# Shaping a minibinder against YcgJ

The starting design is a 79-residue, three-helix minibinder against the putative methyltransferase YcgJ from Alphaproteobacteria.

Starting design: DDDDEKLEKLEAFEIAYNIFAKYLKKEGYKDADDFENVSVENLYKFLELFEIFDEFNDFMFLLYDGFRAAIEEYKKLKK

Target sequence: MTADATFWDRIAVKYAARPIKDMTAYEKTMARTRAWLGAQDNVLELGCGSGSTALLLAPDLGKITATDISGGMIAIGKEKAAAQGASNIEFMQATTHDPRLLPESYDTVLAFNLLHLIEDLDQSLSRVHTLLRPGGLFISKTVCLGNALHFKAMVWVMQKFGRAPFVRFMDVPELEAALGSKGFEIVETGNYPAKPISRFIVARKI

A model of the two together, with the target as the first chain:
């Protein structure tokens, strides 16, 4: 188990029990995401956490596969799916590189609150590109703290005490350039919330 | 060794604390001058400032929870 997977497993129950603080931003994110999804879509969510978003979207889709590196998060998601009788959702403990995720198999890949936590971002974006069918969509929302030295220092201290995972500090131009460099064309953006910026991006595989 | 690790943790807090204090002065917080010296009391005051931000999200939750845990360990190291 990686150090980041161990970190997320340790806090999974507490994290899953936390109420959503900014429901307006969450609802806007979901509204804009749904606008791009089709009723028969085969969707992959990376970094699904405890699965609340995957379960919310599943009734509107053909199928959703929800992955996370934390076995603890996946266990919570499976329990919630069983309690709701959800049938078109699969939870899988996996990295973005897991060979069970087949090339050109997904109409849309989702990554909410994830990209800033991925150490091998370039390789992961290339992998997402491979997983999408031609013309498929990558929809993400990523916190962009830029060069916020005080947050960098805070995370650095927490990492010295084993209390934080890997965190990448990007501004919006850096995030968008990373997508563009990996064969994605950006077709919609938004900030949900605008401060601190969480950048919503709909990007098409080209 | 354990002594080197303890020193690294103590120094990390001192460095980060100075960055936090500079940030508060730059942003014009009313009580910024109260944060000139590192102390456990002042670290908890920083934590209280995080709690007043209405824009708290999943990432800010990680910062809040993780920083509280680190303060508790720092407190033990200072004994």
């Amino acid at each position: 188990m990686t150090a980041d997977a161990t970190f997320w497993d340790r806090i999974a129950v507490k994290y899953a029990a936390r109420p959503i603080k900014d429901m307006t931003a969450y609802e806007k994110t979901m509204a804009r995401t749904r606008a791009w999804l089709g009723a028969q879509d085969n969707v992959l969510e990376l970094g699904c956490g405890s699965g609340s978003t995957a379960l919310l979207l599943a009734p509107d889709l053909g199928k959703i596969t929800a992955t996370d590196i934390s076995g603890g998060m996946i266990a919570i998601g499976k329990e919630k799916a069983a309690a709701q009788g959800a049938s078109n959702i699969e939870f899988m403990q996996a990295t973005t590189h897991d060979p069970r995720l087949l090339p050109e198999s997904y109409d849309t890949v989702l990554a909410f609150n994830l990209l800033h936590l991925i150490e091998d971002l370039d390789q992961s974006l290339s992998r997402v590109h491979t997983l999408l069918r031609p013309g498929g969509l990558f929809i993400s929302k990523t916190v962009c703290l830029g060069n916020a030295l005080h947050f960098k220092a805070m995370v650095w201290v927490m990492q010295k005490f084993g209390r934080a995972p890997f965190v990448r500090f990007m501004d919006v131009p850096e995030l968008e350039a990373a997508l563009g460099s990996k064969g994605f064309e950006i077709v919609e953006t938004g900030n949900y919330p605008a401060k601190p910026i969480s950048r919503f991006i709909v990007a098409r595989k080209i | 060794d354990d002594d080197d690790e303890k020193l690294e943790k103590l120094e990390a807090f001192e460095i980060a604390y100075n960055i936090f204090a500079k940030y508060l002065k730059k942003e014009g917080y009313k009580d910024a001058d109260d944060f000139e010296n590192v102390s456990v009391e002042n670290l908890y005051k920083f934590l209280e400032l995080f709690e007043i931000f209405d824009e708290f999200n999943d990432f800010m939750f990680l910062l809040y929870d993780g920083f509280r845990a680190a303060i508790e360990e720092y407190k033990k190291l200072k004994k």

Binder helix 1 lies along the largely hydrophobic target helix spanning L149 to F161, which helix 2 also touches. Helix 3 reaches both that helix and target F7, W8, K14, Y15 and R18. All structures here are computed, and the effects on binding are estimates that no experiment has tested.

Each design makes its swaps in the best binder so far, called the reference.

## E55->V

Q: Binder loop residue E55 rests against target P196. Does E55->V strengthen predicted binding?

A: No, predicted binding gets weaker, and no reliable pose emerges. This loop may prefer a flexible, polar side chain to a branched, hydrophobic one.

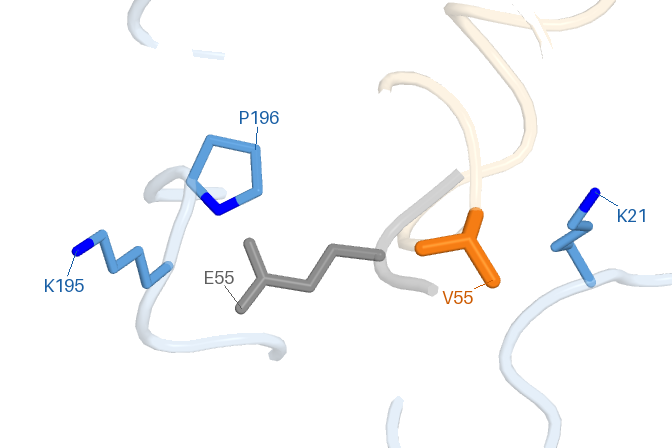
E55->V near target K21, K195 and P196, with the old side chain gray, the new one orange and target residues blue. Each close-up shows one of several predicted models, with close polar atoms joined by dashes; the text follows the consensus of the predictions, so the two can differ.

## A12->L/L62->W/F67->E

Q: Binder A12 in helix 1 meets target W156; in helix 3, L62 meets target F7 and W8, and F67 meets target M154. Is this design expected at least to match the reference?

A: No, it falls far short and cannot be placed with confidence. Charge beside methionine or crowding by larger side chains could be responsible.

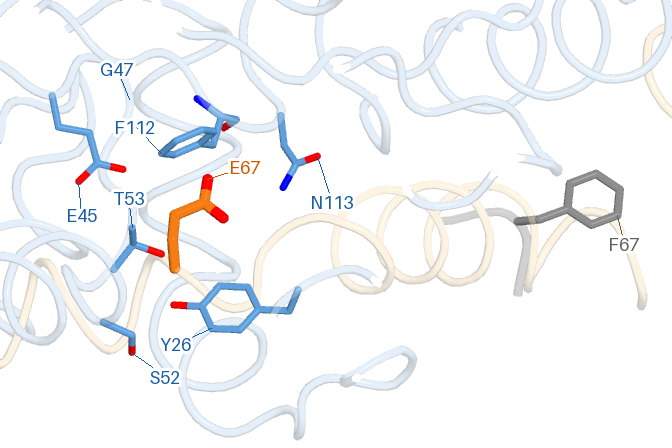
F67->E overlaid on the reference pose, with target residues including Y26, E45 and F112.

## L62->F

Q: Binder L62 in helix 3 leans on target F7 and W8. Can L62->F out-bind the reference in the model?

A: Yes, by a large predicted margin, and it becomes the reference. F62 keeps those partners and adds target I11 and P165, suggesting that the ring fills this hydrophobic pocket better. Elsewhere, binder D58 gains a hydrogen bond to the backbone of target K21, while binder F61 leaves target K14 and Y15.

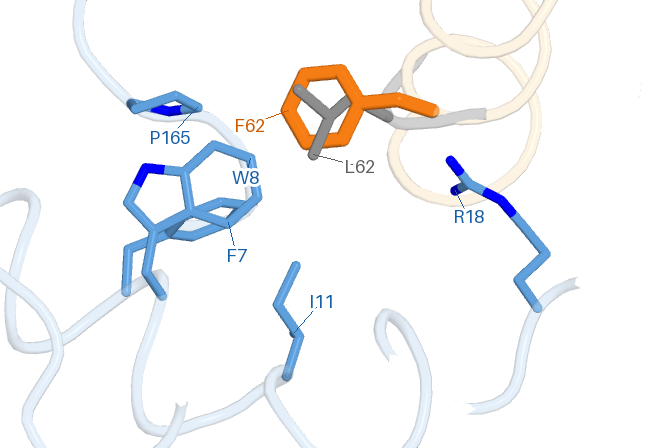
L62->F among target F7, W8, I11, R18 and P165.

## F59->L/F61->Q/F62->A

Q: In helix 3, binder F59 contacts target H116, V143, L145 and V167, binder F61 meets target R18, and binder F62 fills its pocket. What's the verdict on replacing these rings?

A: Unfavorable: predicted binding is much weaker and the pose uncertain. The smaller side chains probably leave hydrophobic space unfilled.

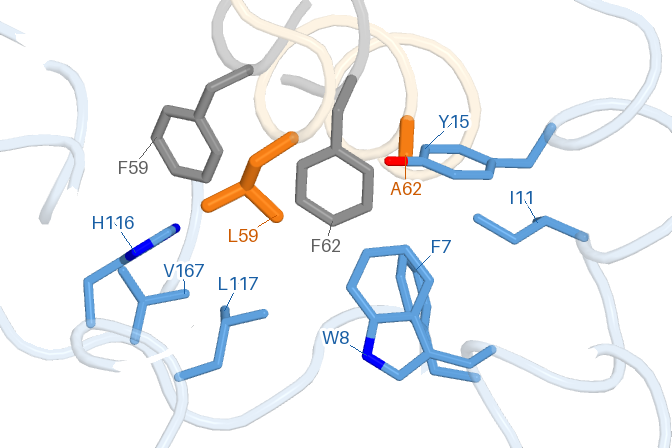
F62->A/F59->L with target F7, W8, H116 and V167.

## F20->Y/E55->K/E73->K

Q: Binder F20 in helix 1 touches target H150 and M154, and binder E55 grazes target K195 and P196. In helix 3, E73 lies against target F161 and forms a salt bridge with target R163. Do these swaps strengthen predicted binding?

A: No, it gets far weaker, with no dependable pose. The new lysines may repel target K195 and R163, though the tyrosine could also contribute.

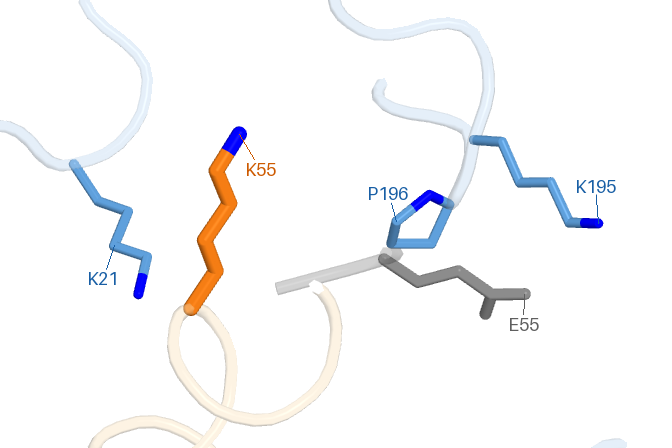
E55->K overlaid on the reference pose, near target K21, K195 and P196.

## E73->V

Q: Binder E73 contacts target F161 and pairs with target R163. Does E73->V alone hold the reference's level of predicted binding?

A: No, it falls far below, and its placement is doubtful. Valine is short and uncharged, so losing the salt bridge is a likely cause.

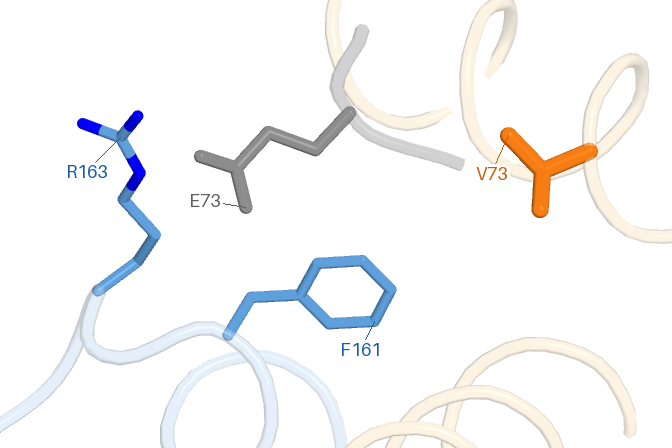
E73->V overlaid on the reference pose, beside target F161 and R163.

## I19->P/D65->T

Q: Binder I19 in helix 1 sits on target L149 and A153, while binder D65 in helix 3 forms a salt bridge with target K14. Can this design out-bind the reference?

A: Yes, it is predicted to, and both swaps carry forward. P19 keeps the old partners and adds target H150, while T65 trades the salt bridge for a hydrogen bond to target R18. Binder N57 also gains a hydrogen bond to target S198. Proline usually strains a helix, so the new contacts may offset that cost, but neither swap can be credited alone.

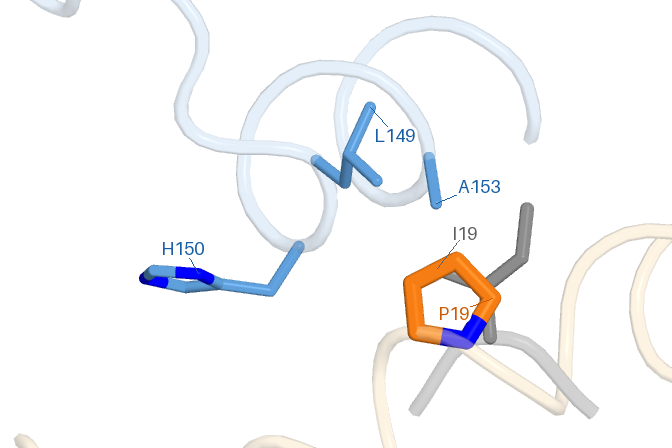
I19->P against target L149, H150 and A153.

## E8->Q/K9->G/F67->L

Q: In helix 1, binder E8 forms a salt bridge with target K160, and binder K9 touches target F161. Binder F67 covers target M154, V157 and M158. What's the verdict on these swaps?

A: Unfavorable: computed binding drops sharply, leaving no convincing pose. Lost charge pairing, a helix loosened by glycine and reduced hydrophobic cover are all plausible causes.

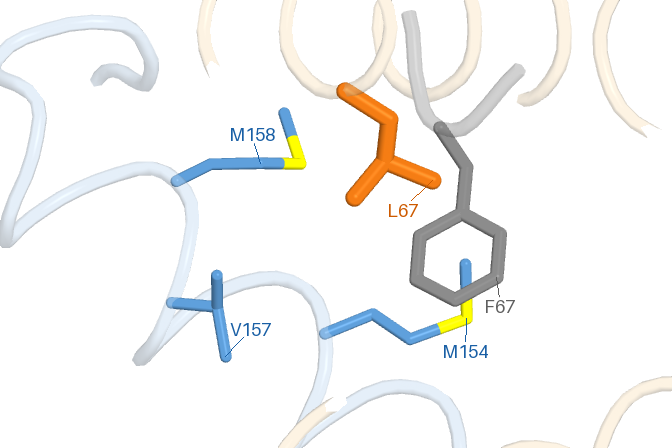
F67->L beside target M154, V157 and M158.

## F62->W/A70->L/E73->D

Q: Along helix 3, F62 now contacts target F7, Y15 and P165; binder A70 and E73 meet target F161, with E73 also bridging to target R163. Do these swaps strengthen predicted binding?

A: No, it weakens greatly, and the pose is unresolved. Tryptophan and leucine may be too bulky, or aspartate too short.

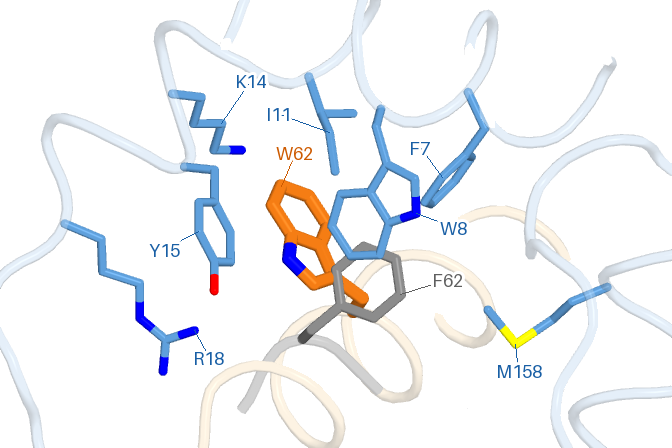
F62->W among target F7, W8, I11 and Y15.

## Y74->L

Q: Binder Y74 in helix 3 only brushes target F161. Is Y74->L expected to be at least as good as the reference?

A: No, it falls far short. L74 still brushes F161, so local contacts don't explain the drop. Distant losses may matter: binder D58, F59 and F62 lose contact with target K21, V167 and Y15, respectively.

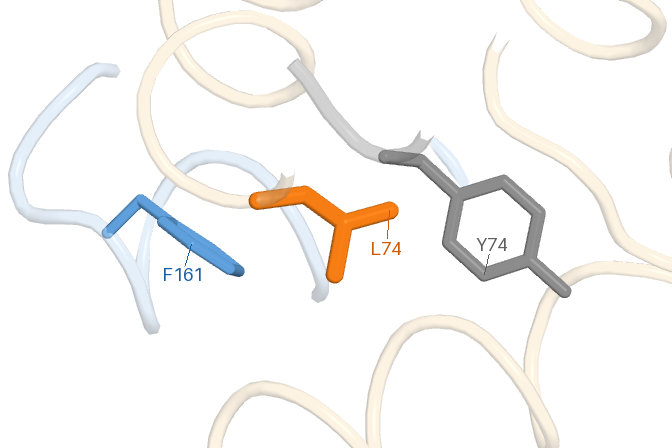
Y74->L next to target F161.

## Y23->Q/N57->L/F61->W

Q: Binder Y23 in helix 1 meets target H150, loop residue N57 hydrogen-bonds to target S198, and binder F61 lies against target R18 and K21. Can this design out-bind the reference?

A: No, it is predicted to trail far behind, without a trustworthy pose. Losing the tyrosine ring or the loop's hydrogen bond might explain this, but the swaps aren't separated.

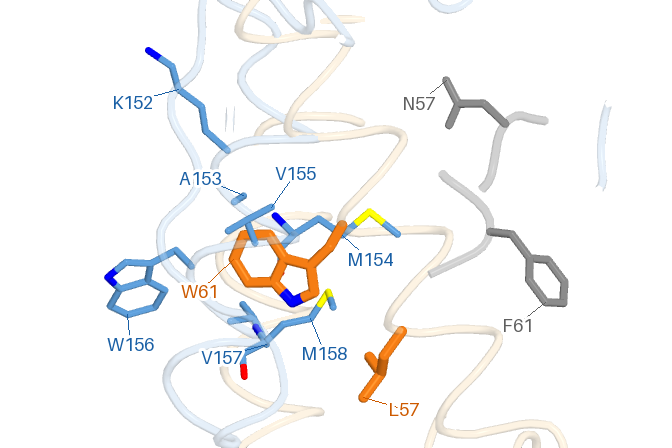
N57->L/F61->W overlaid on the reference pose, with target K152 through M158.

## A69->P/Y74->V

Q: In helix 3, binder A69 rests on target R163 and binder Y74 skims target F161. What's the verdict on this pair of swaps?

A: Unfavorable: modelled binding is far weaker and the placement unclear. Proline and valine both suit helices poorly and may distort helix 3.

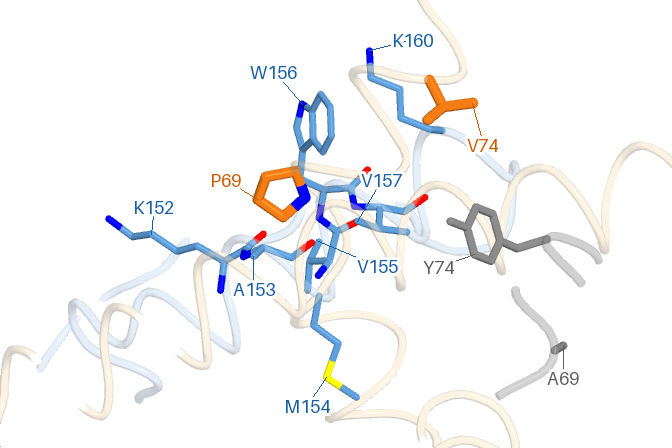
A69->P/Y74->V overlaid on the reference pose, with target K152 through V157 and K160.

## I15->L/F56->L/G66->Y

Q: Binder I15 in helix 1 contacts target W156. The binder's loop residue F56 grazes target K21 and D22, and its G66 in helix 3 grazes target M158 and R163. Do these swaps strengthen predicted binding?

A: No, it gets much weaker, and no firm pose appears. Tyrosine may not fit where glycine sits, though either leucine could contribute.

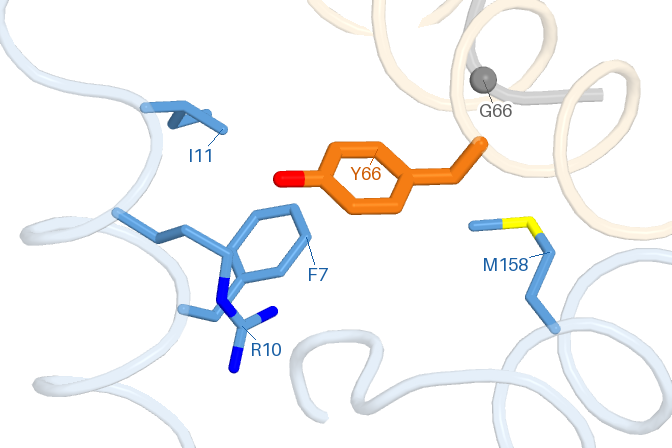
G66->Y with target F7, R10, I11 and M158.

## D54->W/A69->I/E73->M

Q: Binder loop residue D54 lightly touches target K21 and D22. Binder A69 meets target R163, and binder E73 engages target F161 and R163. Does this design clear the reference's bar in the model?

A: No, it misses widely. W54 reaches target P196, I69 keeps R163 and M73 keeps F161, but the salt bridge disappears and binder F62 loses target Y15. Hydrophobic contact apparently fails to compensate.

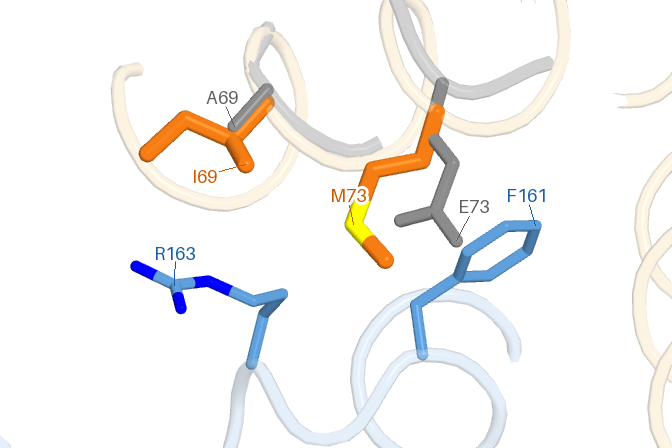
E73->M/A69->I beside target F161 and R163.

## E8->N/K9->Q/Y23->D

Q: Along helix 1, binder E8, K9 and Y23 engage target K160, F161 and H150, respectively. Can this design out-bind the reference?

A: No, its predicted binding is far poorer and its pose unreliable. Removing a salt bridge and an aromatic contact may loosen both ends of the helix.

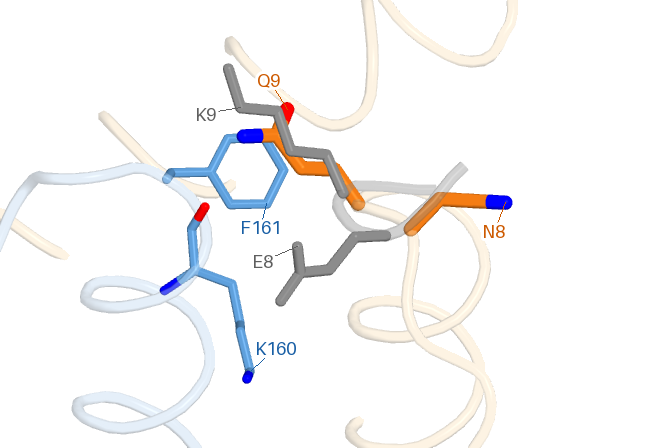
K9->Q/E8->N overlaid on the reference pose, near target K160 and F161.

## Y23->L/F50->E/L63->A

Q: Binder Y23 touches target H150; F50 in binder helix 2 covers target F151 and M154; L63 in helix 3 meets target M154 and M158. What's the verdict here?

A: Unfavorable: expected binding is much weaker, with no settled pose. Adding charge while trimming side chains probably suits this greasy surface poorly.

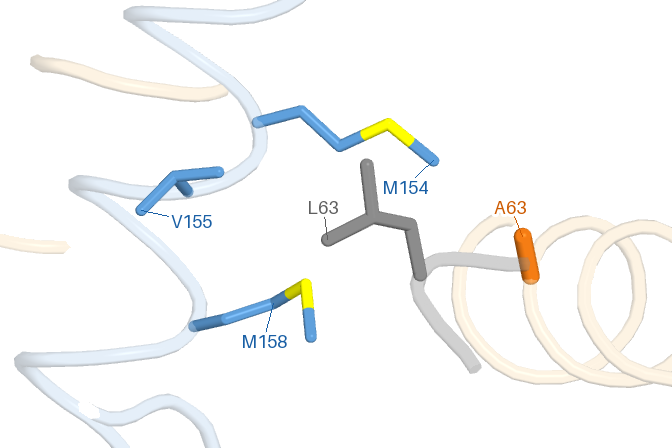
L63->A overlaid on the reference pose, by target M154, V155 and M158.

## N57->S/F61->W/A70->T

Q: Binder N57 hydrogen-bonds to target S198, binder F61 lies on target R18 and K21, and binder A70 meets target F161. Do these swaps strengthen predicted binding?

A: Yes, they do, and this design becomes the reference. W61 and T70 keep the old partners, while S57 only grazes target D22, P193 and S198. Binder D58 loses its hydrogen bond to target K21, but binder E55 gains hydrogen bonds to target T24 and the A25 backbone.

The loop may settle better, though no swap is isolated. F61->W also appears in the unsuccessful Y23->Q/N57->L/F61->W, so a poor combination need not rule out each of its swaps.

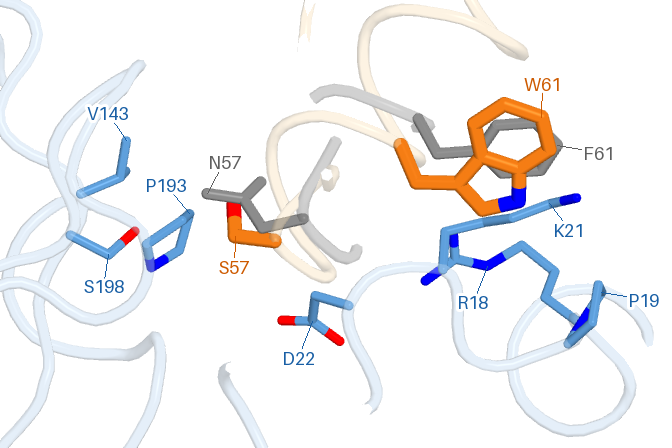
F61->W/N57->S near target R18, K21, D22, P193 and S198.

## F13->M/Y64->F

Q: Binder F13 in helix 1 covers target V157 and F161, while binder Y64 in helix 3 has no consistent target partner. Is this design expected at least to equal the reference?

A: No, it falls far short. M13 keeps only V157, F64 skims target M154, and the pose shifts, separating binder I15, F50 and F53 from target W156, M154 and K195, respectively. The F13 ring may anchor helix 1, although losing Y64's hydroxyl could also matter.

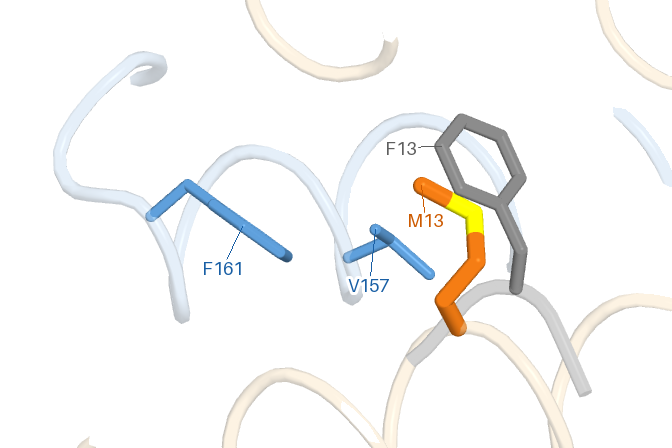
F13->M beside target V157 and F161.

## L62->F/I19->P/D65->T/N57->S/F61->W/A70->T

The best design carries these swaps. It is predicted to bind far better than the start, with a confidently modelled interface.

Final design: DDDDEKLEKLEAFEIAYNPFAKYLKKEGYKDADDFENVSVENLYKFLELFEIFDEFSDFMWFLYTGFRATIEEYKKLKK

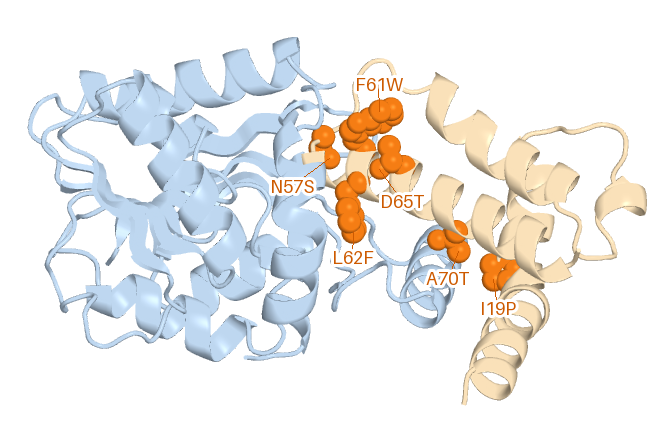
The whole final complex, with the target pale blue, the binder pale orange and side chains that differ from the start as orange spheres.

## What YcgJ wants from a binder

The predictions favor phenylalanine at binder position 62, nestled among target F7, W8, I11, Y15 and P165. Single swaps also support a polar glutamate at 55, a glutamate at 73 to pair with target R163, and tyrosine at 74 despite its modest contact.

Combined swaps suggest, less directly, keeping large hydrophobic or aromatic side chains at binder F13, F20, Y23, F50, L63 and F67 against the target helix from L149 to F161, and at binder F59 against target H116, V143 and V167. Binder P19, S57, W61, T65 and T70 are favored only as parts of their groups.

The predictions argue against placing charge on the hydrophobic face, shrinking its side chains, removing the salt bridge to target R163, or putting proline in helix 3.